The target is a DUF2470 domain-containing protein from Cyanobacteriota.

Target sequence: MADPLTPAISDRICKHMNDDHAEAIALYARALGQQPEATAATMLRIDAQGMDLEAQVNGDTVPLRIAFDHELADSEDAHQTLIALVKQARASLTSA

Starting minibinder sequence: SPEEMQGLKDLIFYFYMLEDELTEENVKQAKEIIKNSKNAKEALKKIKKWYKKNVKAPIKAAQ

Here is the predicted structure of the unmutated complex.
């Protein structure tokens, strides 16, 4: 049974994403956050409705909110959603 | 065990987040690392080192 999306679970997911998947967060900012010039981004929070990012755009720090297309049920749903979104972001940027 | 199951979930997540960047040879190498590891936590540690050195660094150098 997967963990509910508590603030503690959100912090763990964000730390994992920031430590290991920084490039994915930048892709989210570029493709999903519509900041095509973003060079880097940090995941600040994830909740059932979306995630908050902070993107580096032309030397500026730009806060972004990316909404999910469904309410996340638990941490496993969050992981699967993040995987789906990185694939969507990569596909969007390579086909454009 | 719950610890091993969590380790497996972490490993699977890491792999699927990056799989679009991996060639078939990269996937083959990653599977060999996993097979030669004592548990999922050790496998993930080795996979992270391998990725940074053998996948990420070459991609950056080719740009």
């Amino acid at each position: 049974m997967a963990d509910p999306l508590t603030p503690a679970i959100s912090d763990r997911i964000c730390k994992h994403m920031n430590d290991d998947h920084a490039e994915a967060i930048a892709l989210y900012a570029r493709a999903l956050g519509q900041q095509p010039e973003a060079t880097a981004a940090t995941m600040l929070r994830i909740d059932a409705q979306g995630m908050d990012l902070e993107a580096q755009v032309n030397g500026d720090t730009v806060p972004l909110r990316i909404a999910f297309d469904h309410e996340l049920a638990d941490s496993e749903d969050a992981h699967q959603t993040l995987i789906a979104l990185v694939k969507q972001a990569r596909a969007s940027l390579t086909s454009a | 065990s719950p610890e091993e199951m969590q380790g497996l979930k972490d490993l699977i997540f890491y792999f699927y987040m990056l799989e679009d960047e991996l060639t078939e040879e990269n996937v083959k190498q990653a599977k060999e690392i996993i097979k030669n590891s004592k548990n999922a936590k050790e496998a993930l540690k080795k996979i992270k080192k391998w990725y940074k050195k053998n996948v990420k660094a070459p991609i950056k150098a080719a740009q």

All structures and binding outcomes here are computed predictions, not measurements.

## Trial 1: Phe13His

Binder Phe13 packs against target Met17, His79, Leu82 and Ile83. What does Phe13His do?

Result: Predicted affinity decreases sharply, and the parent sequence, the best design so far, stays. The variant has no reliable modelled pose, but a polar ring probably suits this largely hydrophobic patch poorly.

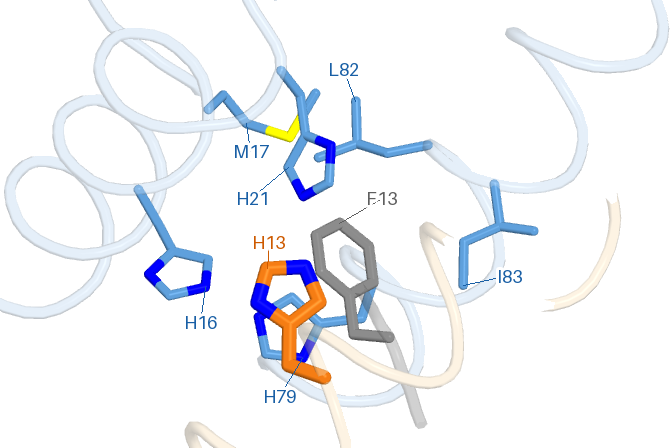
Phe13His, with the old side chain gray, the new one orange, and target residues including Met17, His79, Leu82 and Ile83 blue. Throughout, dashed lines are the polar contacts of just the one model drawn; the text counts only contacts that most of the models share.

## Trial 2: Tyr16Glu and Asn26Gln

Binder Tyr16 rests on target Ile83, while binder Asn26 has no steady partner. How do Tyr16Glu and Asn26Gln fare?

Result: Predicted binding is about unchanged, so neither is kept. Glu16 still touches Ile83 and replaces binder Glu19 in a salt bridge to target Lys87, perhaps an even trade. Binder Lys9 gains a hydrogen bond to the backbone of target Met1.

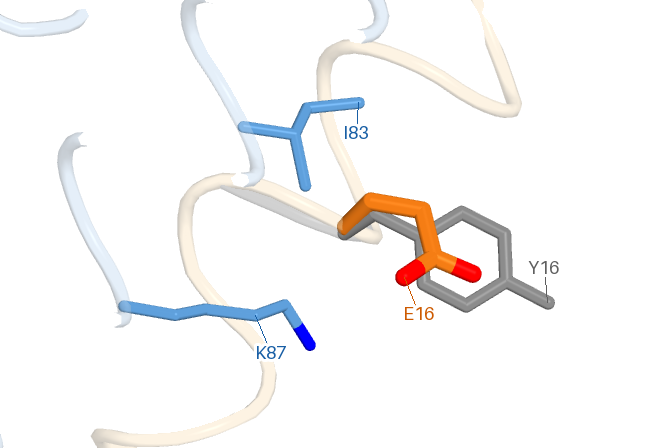
Tyr16Glu beside target Ile83 and Lys87.

## Trial 3: Lys56Trp

Binder Lys56 forms a salt bridge with target Glu23. What happens when Lys56Trp removes the charge?

Result: Predicted affinity holds about level, and the parent sequence stays. Trp56 only grazes Glu23, suggesting that this bridge is dispensable.

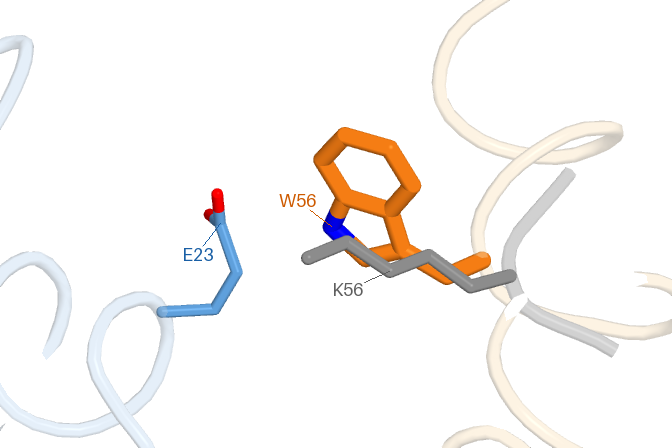
Lys56Trp near target Glu23.

## Trial 4: Tyr16Val and Asp20Glu

Binder Tyr16 contacts target Ile83, and binder Asp20 pairs with target Lys87 and Arg90. What follows from Tyr16Val with Asp20Glu?

Result: The pair underperforms badly in silico and is dropped, with no dependable pose. Valine's low helix propensity or glutamate's extra length could be responsible.

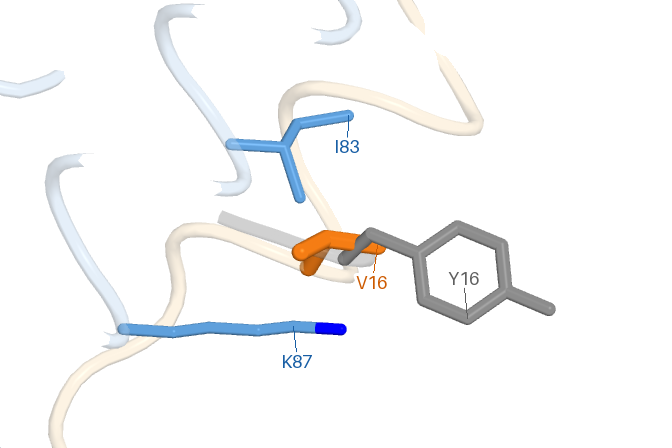
Tyr16Val beside target Ile83 and Lys87.

## Trial 5: Phe13Tyr and Leu18Phe

Binder Phe13 sits in the hydrophobic patch, and binder Leu18 brushes target His21 and Arg90. How do Phe13Tyr and Leu18Phe affect binding?

Result: Predicted binding is greatly reduced, and both are discarded. The placement is uncertain, but burying a hydroxyl or fitting in another ring may be costly.

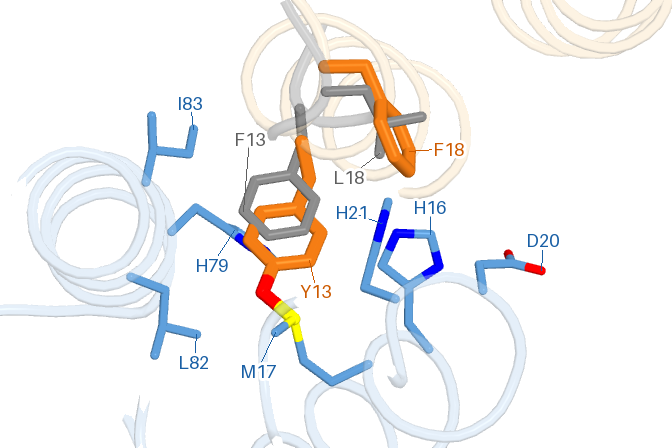
Phe13Tyr and Leu18Phe among target residues including Met17, His21, His79 and Ile83.

## Trial 6: Glu21Gln

Binder Glu21 makes a salt bridge with target Arg90. Does neutralizing it through Glu21Gln matter?

Result: Predicted affinity is essentially the same, and the parent sequence stands. Gln21 lies against Arg90. Binder Asp10 gains a bridge to target Arg12, while binder Asp20 and Lys56 lose theirs to target Lys87 and Glu23. These shifts may offset one another.

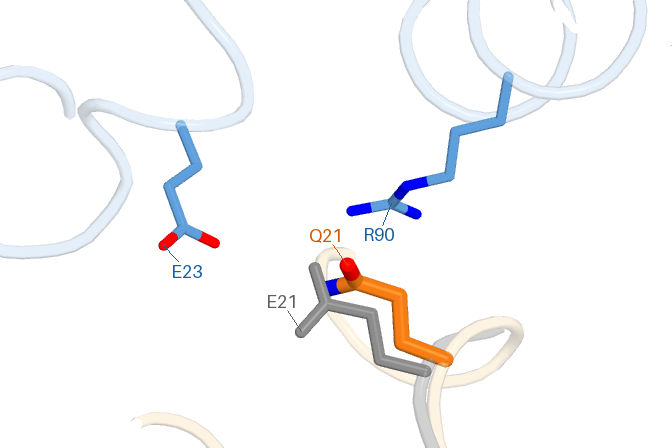
Glu21Gln with target Glu23 and Arg90.

## Trial 7: Glu19Asp

Binder Glu19 pairs with target Lys87. What does shortening it through Glu19Asp do?

Result: The mutation is expected to hurt and is rejected; no trustworthy pose emerges. Shorter reach is at most a partial explanation, since trial 2 loses this bridge without a net cost. Aspartate's weaker preference for helices may contribute.

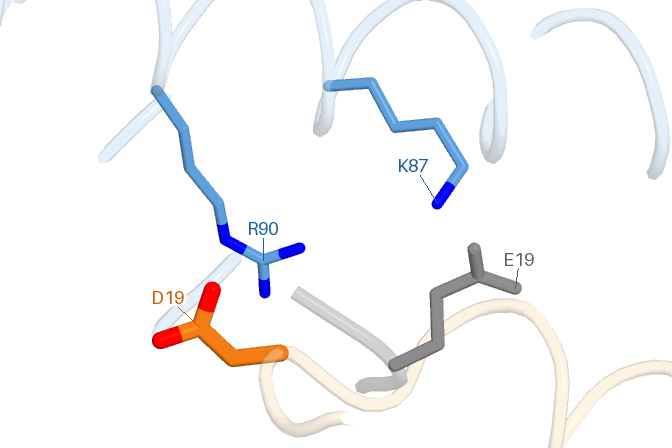
Glu19Asp near target Lys87 and Arg90.

## Trial 8: Lys48Arg

Binder Lys48 bridges to target Asp20. How does Lys48Arg compare?

Result: Predicted binding is about the same, so lysine stays. Arg48 keeps the bridge and packs against that aspartate, while binder Lys56 loses its bridge to target Glu23. Either positive side chain seems to serve.

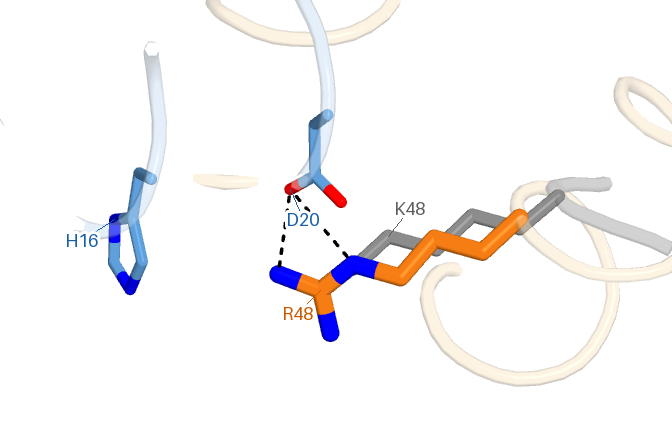
Lys48Arg beside target His16 and Asp20.

## Trial 9: Met17Pro

Binder Met17 nestles among target Met17, His21, Leu82, Ile83 and Val86, and its backbone hydrogen-bonds to target Arg90. What is the effect of Met17Pro?

Result: Predicted affinity decreases steeply, and methionine stays. No bound arrangement is convincing. Proline probably both distorts the helix and gives up extensive nonpolar packing.

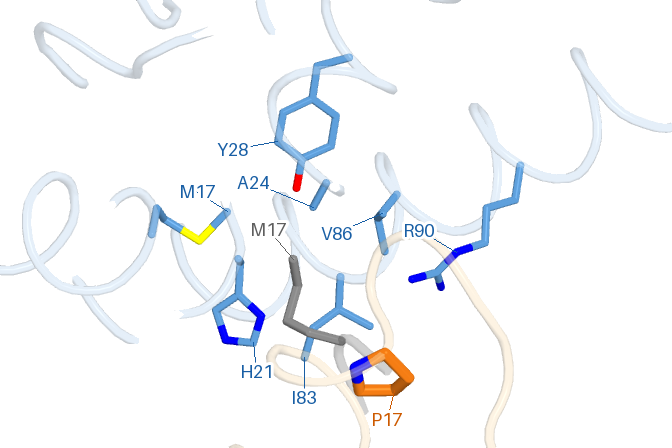
Met17Pro laid onto the parent's pose, near target Met17, His21, Ile83, Val86 and Arg90.

## Trial 10: Phe13Leu and Met17Asn

Binder Phe13 and Met17 share contacts with target Met17, Leu82 and Ile83. What happens with Phe13Leu and Met17Asn?

Result: This variant strongly underperforms in silico and is set aside without a reliable pose. A smaller side chain and a polar one likely cover the patch poorly, though their effects cannot be separated.

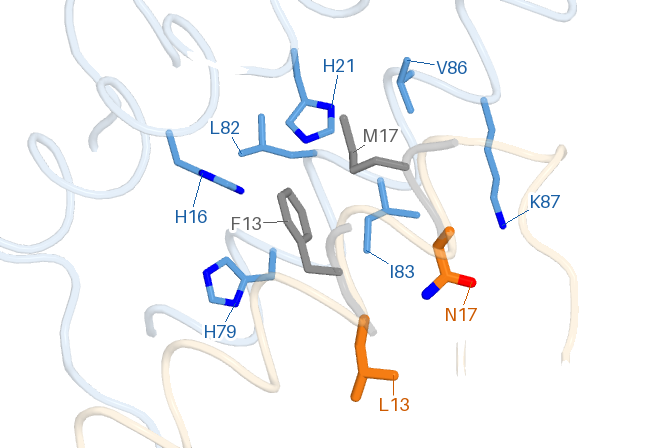
Phe13Leu and Met17Asn facing target His21, His79, Leu82, Ile83 and Val86.

## Trial 11: Ile12Lys

Binder Ile12, in the first helix, makes no lasting target contact. Does Ile12Lys make a difference?

Result: Predicted affinity increases, and Lys12 joins the parent sequence. It has no steady partner here either, so contacts do not explain the gain. Lysine may suit an exposed position better, or attract acidic target residues from a distance.

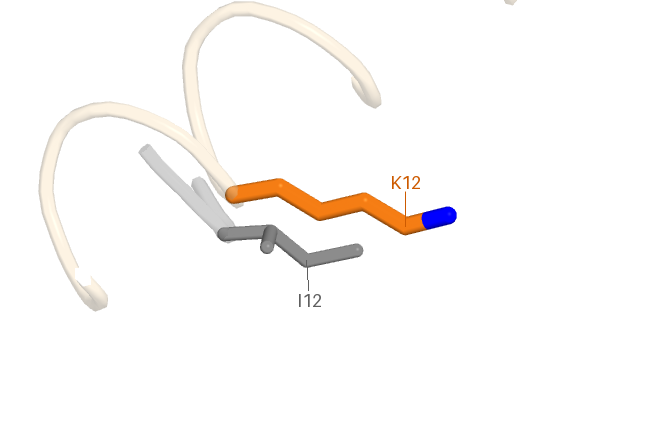
Ile12Lys, with no target residue close enough to be drawn.

## Trial 12: Phe13Tyr and Met17Gly

Binder Phe13 and Met17 cover the patch around target Leu82 and Ile83. How do Phe13Tyr and Met17Gly perform?

Result: Predicted binding is much reduced, the pose is unresolved, and neither is kept. Glycine plausibly leaves a cavity while tyrosine brings a hydroxyl into nonpolar surroundings, but neither is tested alone.

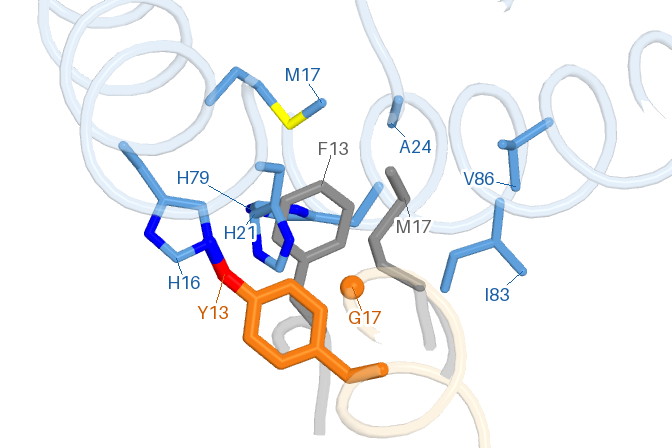
Phe13Tyr and Met17Gly near target Met17, His21, His79, Ile83 and Val86.

## Trial 13: Asp10Lys and Lys48Tyr

Binder Asp10 lightly touches target His16, and binder Lys48 pairs with target Asp20. What comes of Asp10Lys with Lys48Tyr?

Result: Together they are expected to hurt greatly and are discarded. Without a credible pose, the cause is uncertain: Lys10 might repel target Arg12, and Tyr48 cannot form the salt bridge.

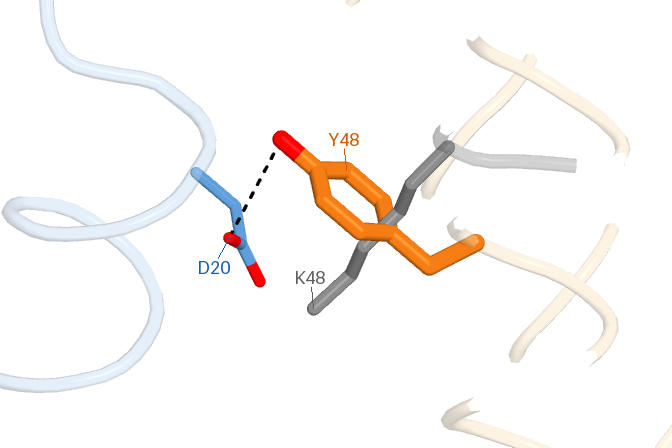
Lys48Tyr beside target Asp20.

## Trial 14: Glu21Asp

Binder Glu21 bridges to target Arg90. What does the shorter acid of Glu21Asp change?

Result: Predicted affinity hardly moves, and the parent sequence is retained. Asp21 only skims Arg90, again suggesting that this bridge adds little.

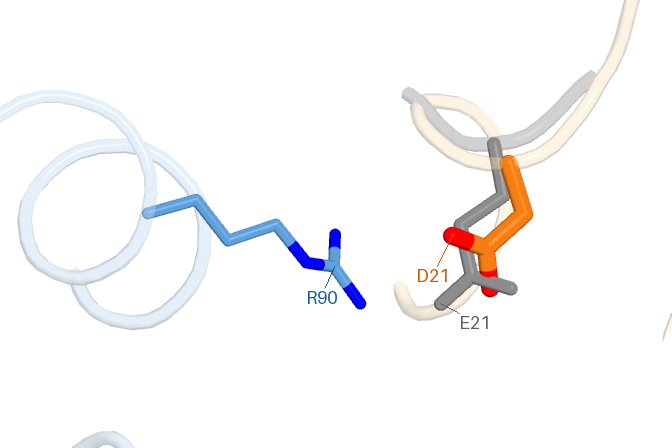
Glu21Asp near target Arg90.

## Trial 15: Tyr16Gly and Glu21Gln

Binder Tyr16 leans on target Ile83, and binder Glu21 pairs with target Arg90. How does Tyr16Gly combine with Glu21Gln?

Result: The pair outperforms the parent sequence in silico, and both carry forward. Gly16 scarcely reaches target Ile83 and Lys87, while Gln21 packs against Arg90 and hydrogen-bonds to it. Target Lys87 gains packing with binder Glu19 and loses its bridge to binder Asp20. Removing the ring may let neighbors settle differently, but although Glu21Gln alone is neutral in trial 6, the gain cannot be assigned to glycine.

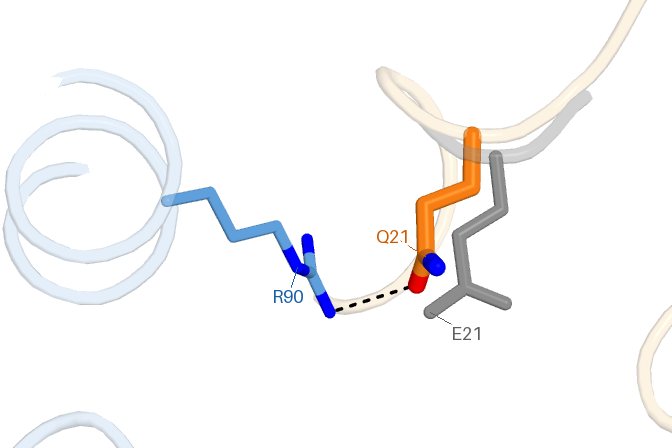
Glu21Gln beside target Arg90.

## Trial 16: Glu19Ile and Asp20Arg

Binder Glu19 and Asp20 form salt bridges with target Lys87 and Arg90, respectively. What do Glu19Ile and Asp20Arg do?

Result: A large decrease in predicted affinity rules the pair out, and its placement is unclear. Removing two acids and adding a positive charge probably makes this stretch repel the basic target residues.

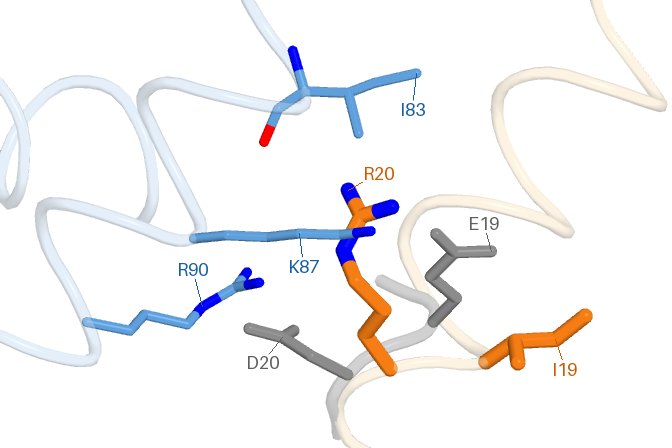
Glu19Ile and Asp20Arg laid onto the parent's pose, near target Ile83, Lys87 and Arg90.

## Trial 17: Leu18Ile

Binder Leu18 now packs against target His21. Does moving its branch point through Leu18Ile matter?

Result: Predicted binding is greatly improved, and Ile18 enters the parent sequence. Yet it makes only glancing contact with His21, and binder Gln21 loses its hydrogen bond to target Arg90. The contacts leave this gain unexplained.

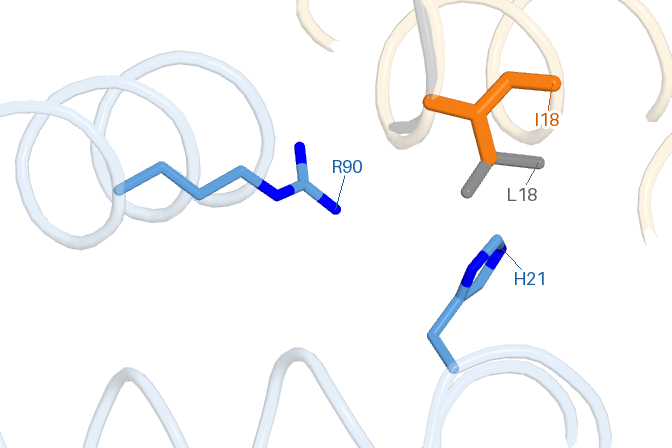
Leu18Ile with target His21 and Arg90.

## Trial 18: Asn26Gln and Lys56Tyr

Binder Asn26 lacks a steady partner, while binder Lys56 packs and pairs with target Glu23. How do Asn26Gln and Lys56Tyr fare?

Result: Predicted binding is roughly unchanged, and neither is adopted. Tyr56 rests on Glu23 without a salt bridge, and binder Glu19 loses its packing and bridge with target Lys87. Neither bridge appears essential.

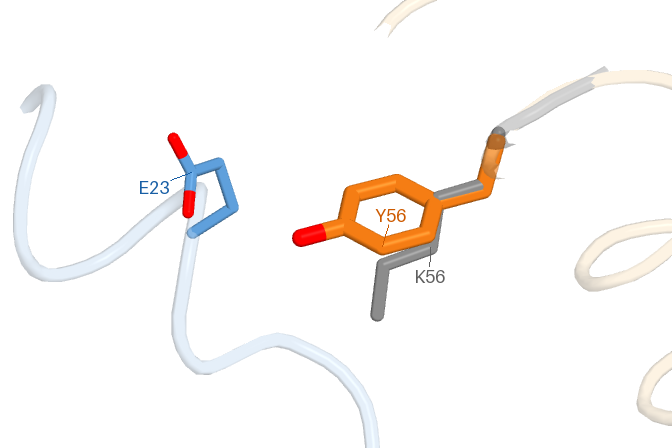
Lys56Tyr beside target Glu23.

## Trial 19: Asp20Gln

Binder Asp20 lies against target Lys87 and Arg90, forming a salt bridge with the latter. What follows from Asp20Gln?

Result: Predicted affinity decreases, so aspartate stays. Gln20 touches both residues but loses the bridge, and the backbone of binder Met17 loses its hydrogen bond to Arg90. The acid may hold that arginine in position.

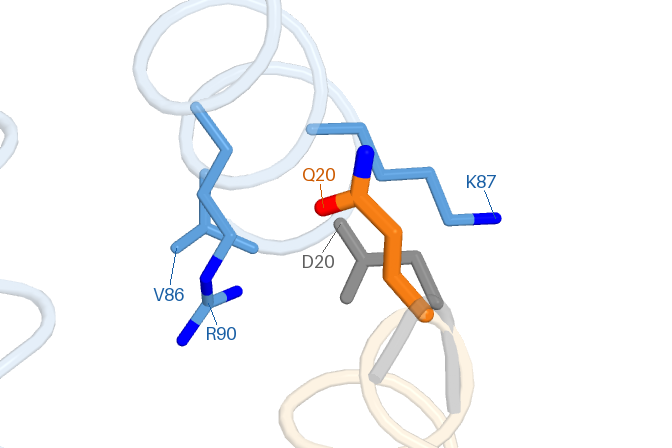
Asp20Gln near target Val86, Lys87 and Arg90.

## What the predictions favor

The best design carries Ile12Lys, Tyr16Gly, Leu18Ile and Glu21Gln, and far outperforms the start in silico.

Final sequence: SPEEMQGLKDLKFYFGMIEDQLTEENVKQAKEIIKNSKNAKEALKKIKKWYKKNVKAPIKAAQ

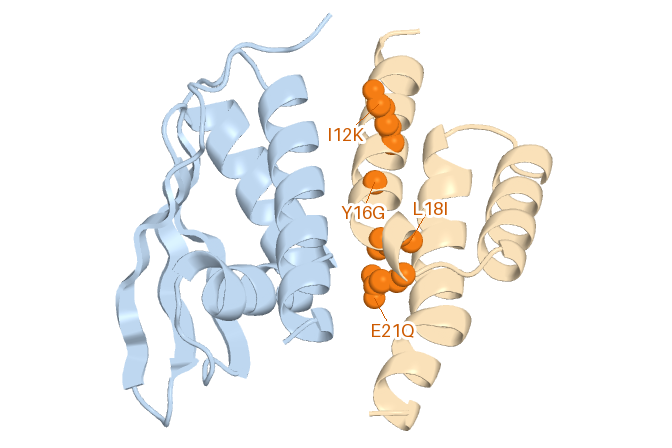
The final complex, with the target pale blue, the binder pale orange, and side chains that differ from the start as orange spheres.

The predictions favor a hydrophobic center on the binder's first helix, with Phe13 and Met17 covering the patch around target Met17, Leu82 and Ile83. Beside it, binder position 20 favors aspartate facing target Arg90, and position 19 favors glutamate over aspartate near target Lys87.

In the final model, binder Asp10, Lys12 and Lys48 meet opposite charges at target Arg12, Glu76 and Asp20, respectively, which offers a possible reason for the benefit of Lys12. Binder Tyr14 packs against target Asp20 and His21, though its importance is untested. Isoleucine is preferred at binder position 18, as is Gly16 together with Gln21, while positions 26 and 56 tolerate the changes tried.

The predictions argue against polar or helix-breaking replacements at binder positions 13 and 17, and against removing or reversing the negative charge at binder position 20.